Chorismate mutase from bacteria offers a binder a long, mostly helical surface on which leucines, isoleucines and phenylalanines lie among charged side chains. The chemical problem is to cover the greasy patches while leaving their polar neighbors with suitable partners or access to water. Every structure and outcome here is a computed prediction, not a laboratory measurement.

Target sequence: MENFHGRTRESGEATAEDPSLPDPFARKELQRLRDSIDNLDAALVHLLAERFKCTKEVGRLKAEHRLPPADPERETRQIQRLRKLAEESKLDPVFAERFLGFIIEEVVRHHELIAGSMSAARED

Starting binder, an 88-residue minibinder with two helices: GDKEEIEEAIEELEEYIEQAKAIFAALSALNQEDFEDVAEDLEEMGNEEGAKEAEEEAEKFSKRMSKIFEKVIEEAEENIEEAEEELQ

A model of the two together, with the target as the first chain:
């Protein structure tokens, strides 16, 4: 190698500038892959919406059959199980705890709101 | 170059698919557990009809969530395969 091979590596601007014109097929494939990421984002939002619909239906069933709206011990077990699942799925455990904590908070909040609404309806 | 950008995009999407699968499994488990708890409580009360209703609701939610998720994952994996073919 020549004396200034490191300088040649530093002028790797030539690789960024000279081959900077994207191949039409490469640009198409890059767009497809990015579209898949966007579609996954949308799917996760839809799954979260389905989760909220589920908690509403669970809350309605509990109220209709006079069950308590929340069970803290079961919620604690849910967090523990989901953290274990995240570890088995190679998901970052800290991320899983934050994500699940958000979901659990929304579940408790929805159950309390539904129980309050059912109590108000009974006074009619 | 282009090849390297595609390889990086594939790797990023593969990693995101793995994260999305874990999130799907977590949300599915939460739904299943919630309905199973309700069904169990209703059985203990002797309300067999209510327990059956809870189990039917669990199945409806499971089917809807699987349909949403499986389609998107299948499409993403297909796009990865197409991108890998272009790398040749």

Each design makes one or more replacements in the template, meaning the best binder so far, and is compared with it.

The Met45Gln design is predicted to bind about as well as the template. Near the end of the binder's first helix, Met45 rests against target Leu67, whereas glutamine only grazes Leu67 and His65. This small hydrophobic contact seems to contribute little, and the template is unchanged.

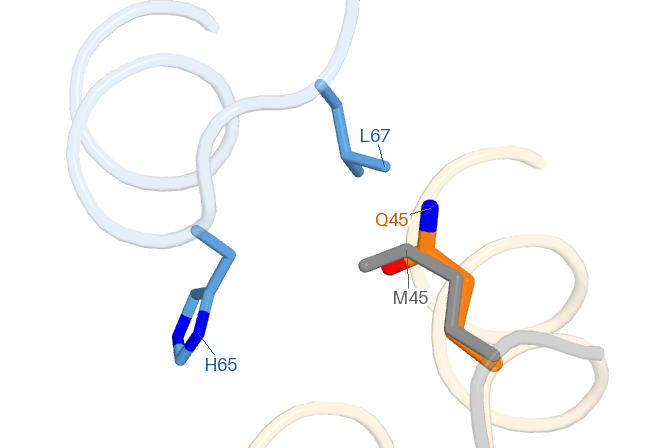
Met45Gln beside target His65 and Leu67, with the old side chain in gray, the new one in orange and target residues in blue. These views use one predicted model apiece and draw its polar contacts as dashes; the text counts only contacts that most of the models share.

Relative to the template, Ile17Val does not alter the modelled association. Both side chains merely brush target Leu40 from the first helix, so the missing carbon probably buries little. Binder Ala20 also loses contact with target Leu44. The template stays.

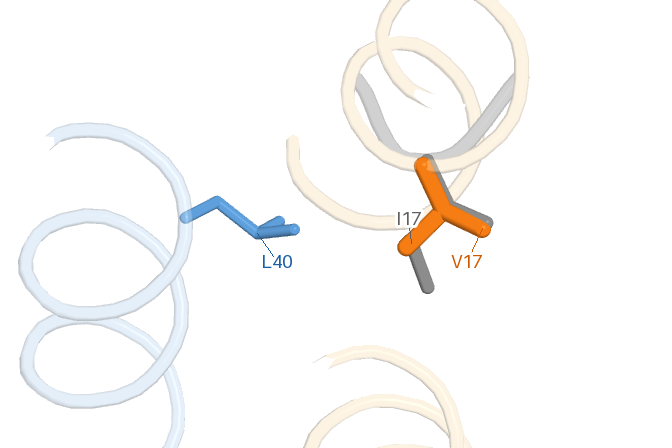
Ile17Val near target Leu40.

With Glu86Ile installed, the binder is expected to be equivalent. At the end of the second helix, isoleucine leans on target Glu29 just as glutamate did. Taking an acid away from another acid might seem helpful, but solvent may already screen the pair. The replacement is not kept.

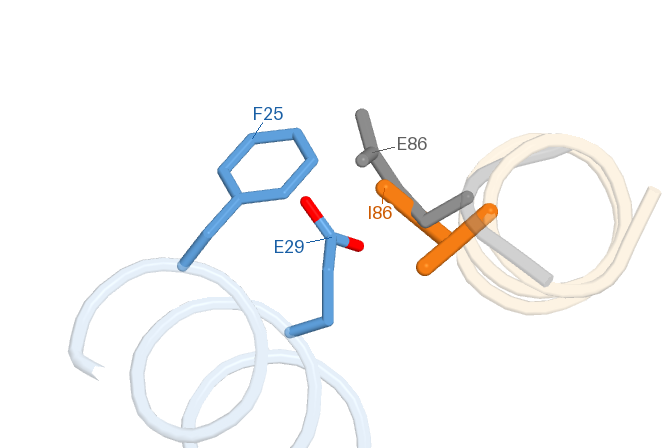
Glu86Ile with target Phe25 and Glu29.

The calculations indicate that Tyr16Arg, Phe35Trp and Glu82Ile together are neutral toward complex formation. Binder Tyr16 covers target Ile37, Leu40 and Leu44 and hydrogen-bonds to Asp41; arginine forms a salt bridge with Asp41 but abandons both leucines. Trp35 retains target Glu57 and Val58 while losing Cys54 and Leu61. Ile82 gives up a salt bridge to target Arg32 and escapes repulsion from Glu29. Gains and losses may cancel, and none of the three is kept.

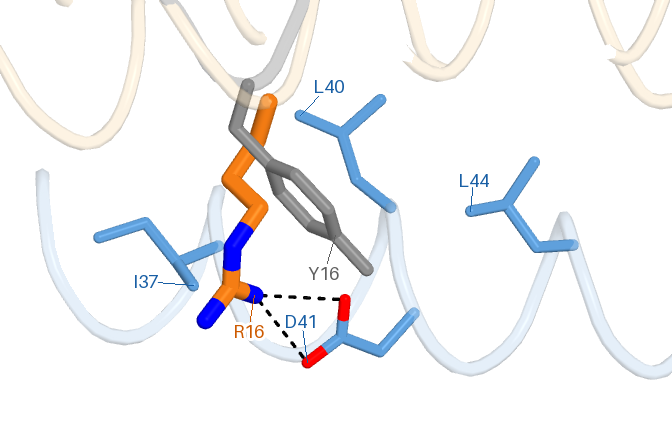
Tyr16Arg among target Ile37, Leu40, Asp41 and Leu44.

Predicted binding by the Ile6Tyr, Asp37Glu and Asn79His design resembles that of the template. Early in the first helix, Tyr6 preserves isoleucine's contacts with target Ala26 and Leu30, reaches Glu29 and hydrogen-bonds to the Ala26 backbone. Glu37 maintains the salt bridge to target Arg74. His79 keeps the hydrogen bond to target Ser36 and adds one to the Arg32 backbone. The new bonds may only replace bonds to water, and the template stands.

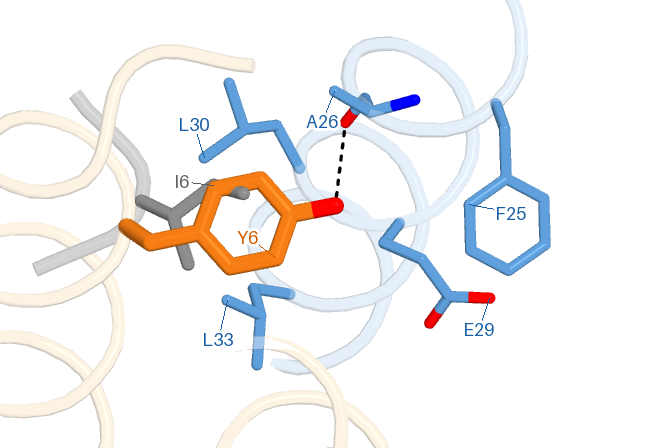
Ile6Tyr with target Ala26, Glu29 and Leu30.

A design carrying Glu12Ile, Leu30Asp and Glu53Trp is judged equivalent in computed binding. Binder Leu30, midway along the first helix, lies against target Arg51, Gln78 and Leu82. Aspartate leaves Arg51 and Leu82, moves the backbone hydrogen bond from Arg51 to Gln78 and pairs with Arg81, so a charge interaction may offset the lost burial. Ile12 hardly reaches target Ile37, which glutamate touched. Trp53 stays on target Leu61 and removes a repulsion with Glu64. The set is not adopted.

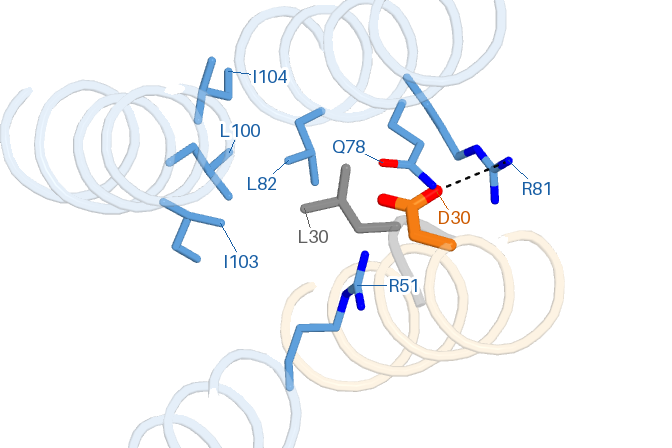
Leu30Asp near target Arg51, Gln78, Arg81 and Leu82.

Asn79Phe leaves the predicted association unchanged. On the second helix, the ring keeps asparagine's contact with target Arg32 but cannot hydrogen-bond to Ser36. Since histidine retains that bond and phenylalanine drops it, with neither design moving, it appears dispensable. The template keeps Asn79.

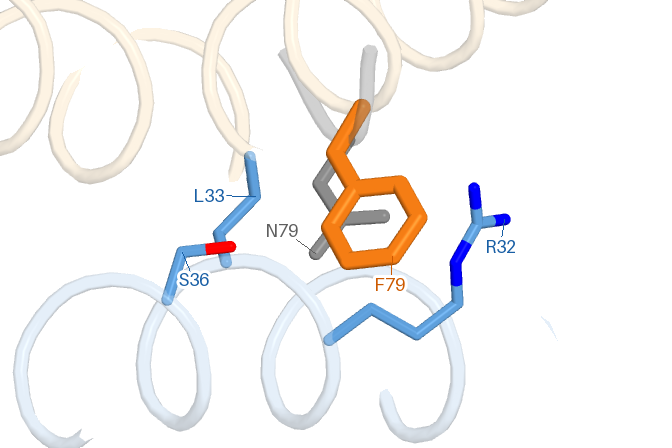
Asn79Phe beside target Arg32 and Ser36.

With Asp2Glu, Ala29Arg and Val38Ser installed, the binder is expected to match the template. Glu2, at the binder's tip, retains both the hydrogen bond to the backbone of target Asp23 and the unfavorable proximity to its charge. Arg29 brings a positive charge near target Arg81, where alanine had no steady contact. Ser38 loosens valine's contact with target Lys62. The model tolerates these apparent drawbacks, but the replacements are not retained.

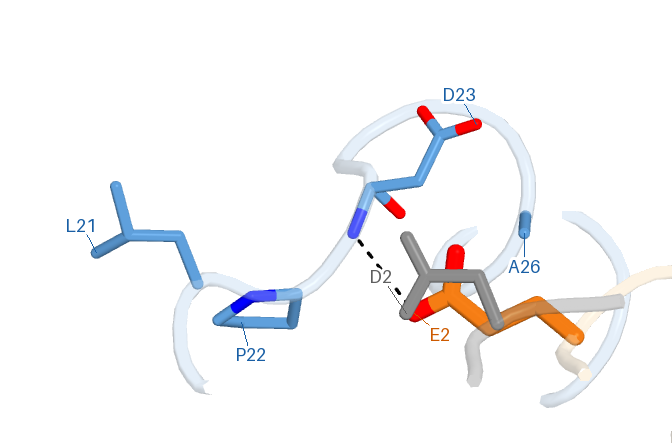
Asp2Glu with target Asp23 and Ala26.

Ile80Asp is computed to be neutral toward complex formation. Either side chain only skims target Leu33 from the second helix, which may explain why a charge is tolerated. Nearby, binder Ile10 loses target Leu33 while binder Ala76 gains target Leu40. Isoleucine stays.

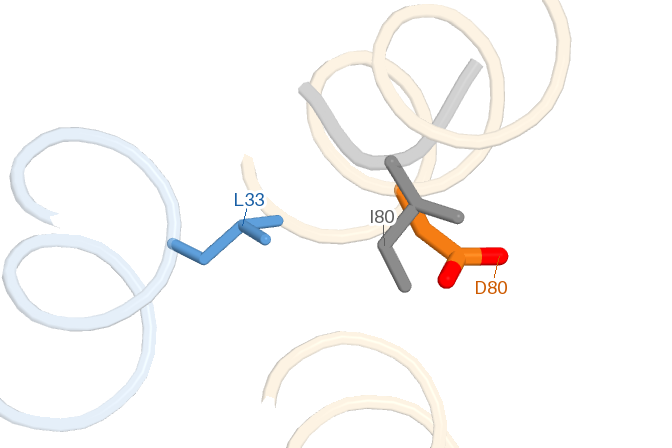
Ile80Asp near target Leu33.

Modelled binding by the Ile6Asn design is similar to that of the template. Asparagine still touches target Leu30 and exchanges isoleucine's nonpolar contact with Ala26 for a hydrogen bond to its backbone. Together with the tyrosine design, this suggests a position permissive in both size and polarity. The template is unchanged.

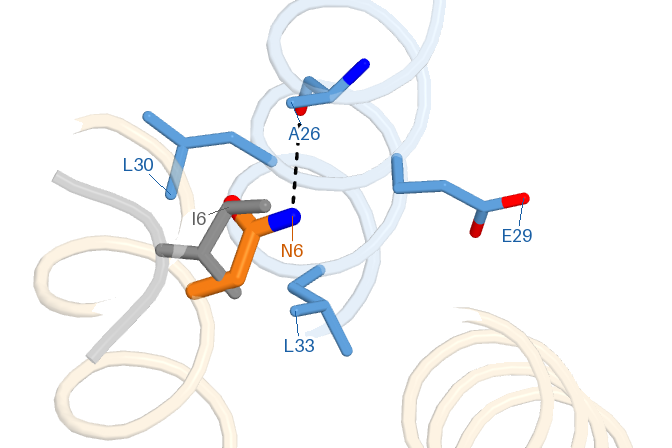
Ile6Asn with target Ala26 and Leu30.

The combination of Asp34His, Ile80Val and Glu86Lys is judged equivalent in predicted binding. On the first helix, His34 surrenders aspartate's salt bridge to target Arg51, keeps the hydrogen bond to Gln78 and settles against Cys54 and Val58. Val80, like isoleucine, scarcely meets target Leu33. Lys86 pairs with target Glu29 but also approaches the like charge of Arg32. These look like even trades, and none is carried forward.

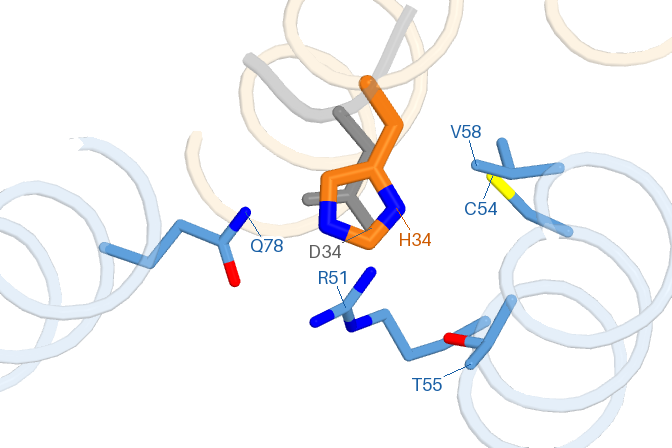
Asp34His among target Arg51, Cys54, Val58 and Gln78.

Relative to the template, Leu30Val, Ile68Met and Glu75Ile do not shift the computed association. Val30 still meets target Arg51, Gln78 and Leu82, although the backbone hydrogen bond to Arg51 disappears. On the second helix, Met68 retains isoleucine's contacts with target Ala43, His46 and Leu47 but loses Glu50. Ile75 is as marginal near target Ser36 as glutamate was. The nonpolar coverage is largely conserved, and the template stays.

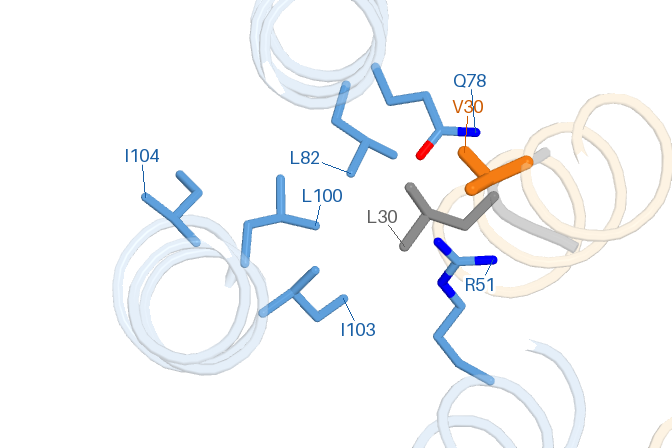
Leu30Val with target Arg51, Gln78 and Leu82.

With Gln19Phe, Ala26Leu and Asp37Asn installed, the binder is predicted to be superior. All three lie on the first helix. Gln19 touches only target Leu91, whereas phenylalanine spans Leu44, Leu91 and Phe95. Ala26 falls just short of target Leu82, Leu85 and Leu100, whereas leucine engages them all and Ala86 as well. Asn37 remains against target Arg74 but forfeits the salt bridge. The likely explanation is that larger nonpolar side chains bury hydrophobic surface that was poorly covered, although no single replacement can be given the credit. This design becomes the template.

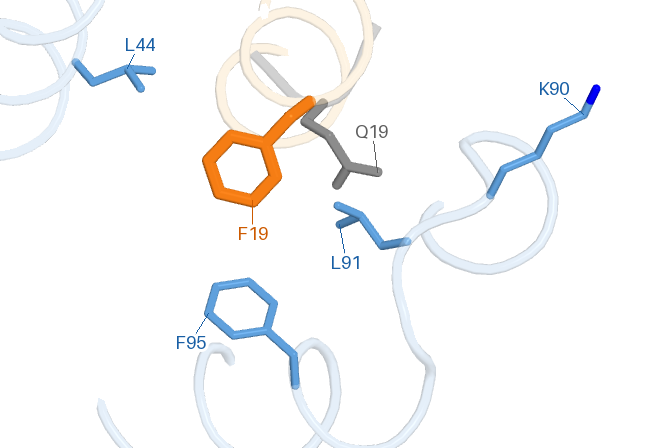
Gln19Phe among target Leu44, Leu91 and Phe95.

The calculations find Ala22Asp, Glu57Leu and Phe61Lys neutral toward complex formation. Asp22 keeps alanine's contact with target Leu91, adds Ser89 and hydrogen-bonds to the Lys90 backbone. On the second helix, replacing binder Glu57 removes a repulsion with the target's own Glu57 and places leucine against target Leu61. Lys61 forms a salt bridge to target Glu57 but gives up the ring's contacts with Lys53 and Cys54. Binder Leu26 also slips off target Leu82 and Leu100, which may offset the better charge pairing. The set is not kept.

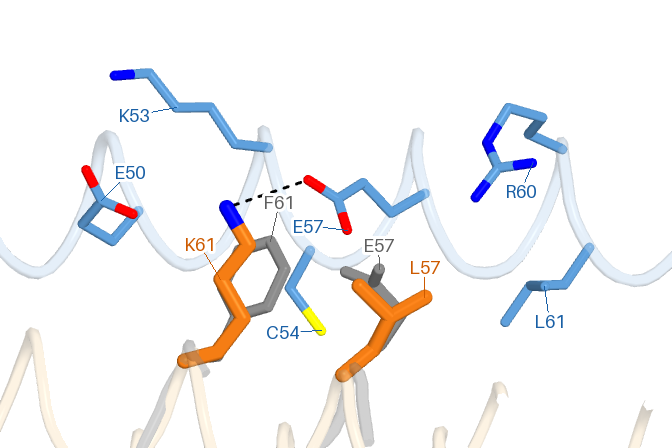
Phe61Lys and Glu57Leu facing target Lys53, Cys54, Glu57 and Leu61.

Met45Gln, made now in the updated template, gives predicted binding that resembles the template's. Here methionine itself only grazes target His65 and Leu67, as does glutamine. The position again appears peripheral, and methionine remains.

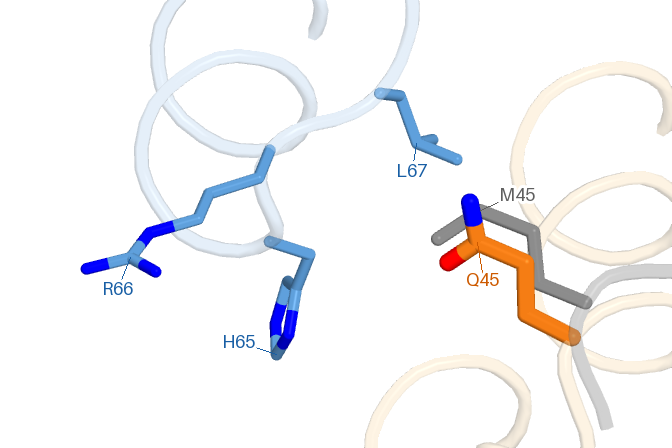
Met45Gln near target His65 and Leu67.

The Leu30Met design is judged better than the template in computed binding. In this template, binder Leu30 touches target Arg51, Gln78, Leu82, Leu100 and Ile104. Methionine keeps Arg51, Leu82 and the backbone hydrogen bond to Arg51, and exchanges the other contacts for Ile103. Binder Leu26 meanwhile gains target Phe99. The contacts alone do not explain the gain, but a flexible, unbranched chain may fit this hydrophobic patch more comfortably. Aspartate and valine brought no gain here, though both were tried with other replacements in the earlier template. Met30 joins the template.

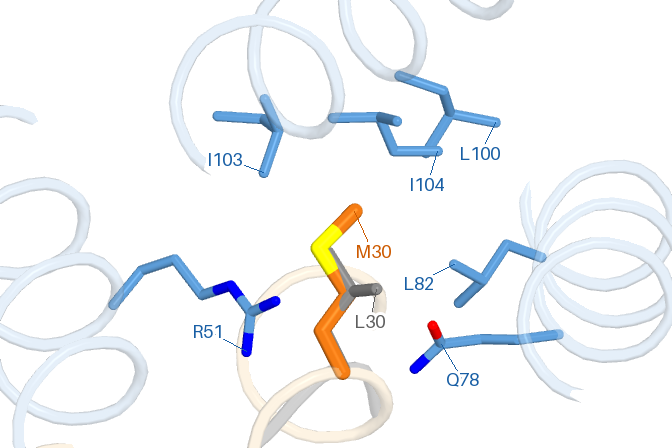
Leu30Met among target Arg51, Leu82, Leu100, Ile103 and Ile104.

Met45Gln, Glu57Leu and Ala83Thr together leave the modelled association where it was. Position 45 remains at the fringe of target His65 and Leu67. Leu57 again exchanges repulsion with target Glu57 for contact with Leu61. Late in the second helix, Thr83 hydrogen-bonds to target Glu29 but loses alanine's contact with Leu33. These adjustments probably bury little new surface, and they are not adopted.

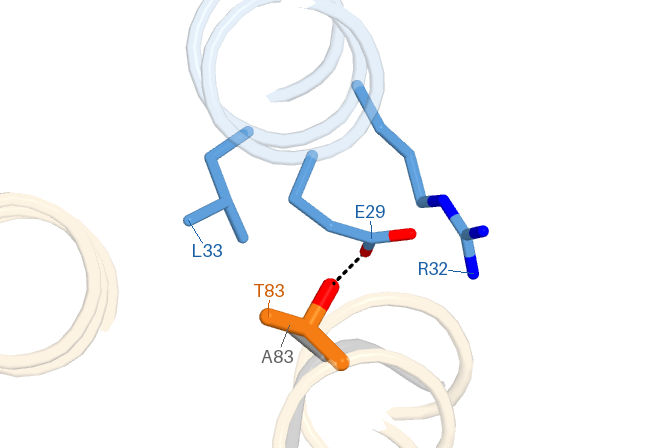
Ala83Thr with target Glu29 and Leu33.

The best design overall carries Gln19Phe, Ala26Leu, Leu30Met and Asp37Asn. It is predicted to bind far better than the starting binder, and its interface is modelled with confidence.

Final sequence: GDKEEIEEAIEELEEYIEFAKAIFALLSAMNQEDFENVAEDLEEMGNEEGAKEAEEEAEKFSKRMSKIFEKVIEEAEENIEEAEEELQ

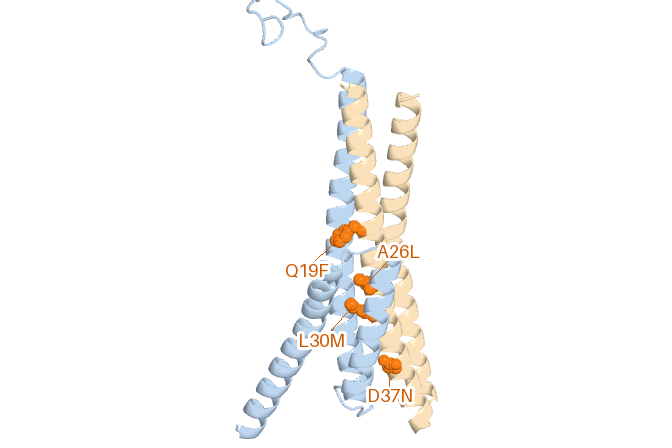
The final complex, with the target in pale blue, the binder in pale orange and side chains that differ from the start as orange spheres.

The predictions favor a binder that fills the target's hydrophobic surface from the middle of its first helix. They point to an aromatic ring at binder position 19 against target Leu44, Leu91 and Phe95, and a leucine-sized side chain at 26 against Leu82, Leu85, Ala86 and Phe99, with the caveat that these arrived together and alongside Asn37. Methionine at 30, against target Arg51, Leu82 and Ile103, is the one gain isolated by a single replacement.

Binder Ile23 and Leu27 continue this nonpolar face, while Phe24, Met65, Ile68 and Phe69 gather around target Leu47, and Leu13 covers target Leu33. These positions look best kept hydrophobic, although only 68 was varied. At the polar border, binder Asn31 and Asp34 engage target Arg51, Glu33 pairs with Arg81, and Glu40 and Asp41 pair with Arg74.

The predictions give little reason to pursue extra hydrogen bonds or salt bridges at the rim, or to tune binder positions 6, 17, 45, 79, 80 and 86, where every replacement tried came in a neutral design. They suggest avoiding small or polar side chains that leave the central hydrophobic patch uncovered, and favor side chains large enough to reach it and shaped to fit.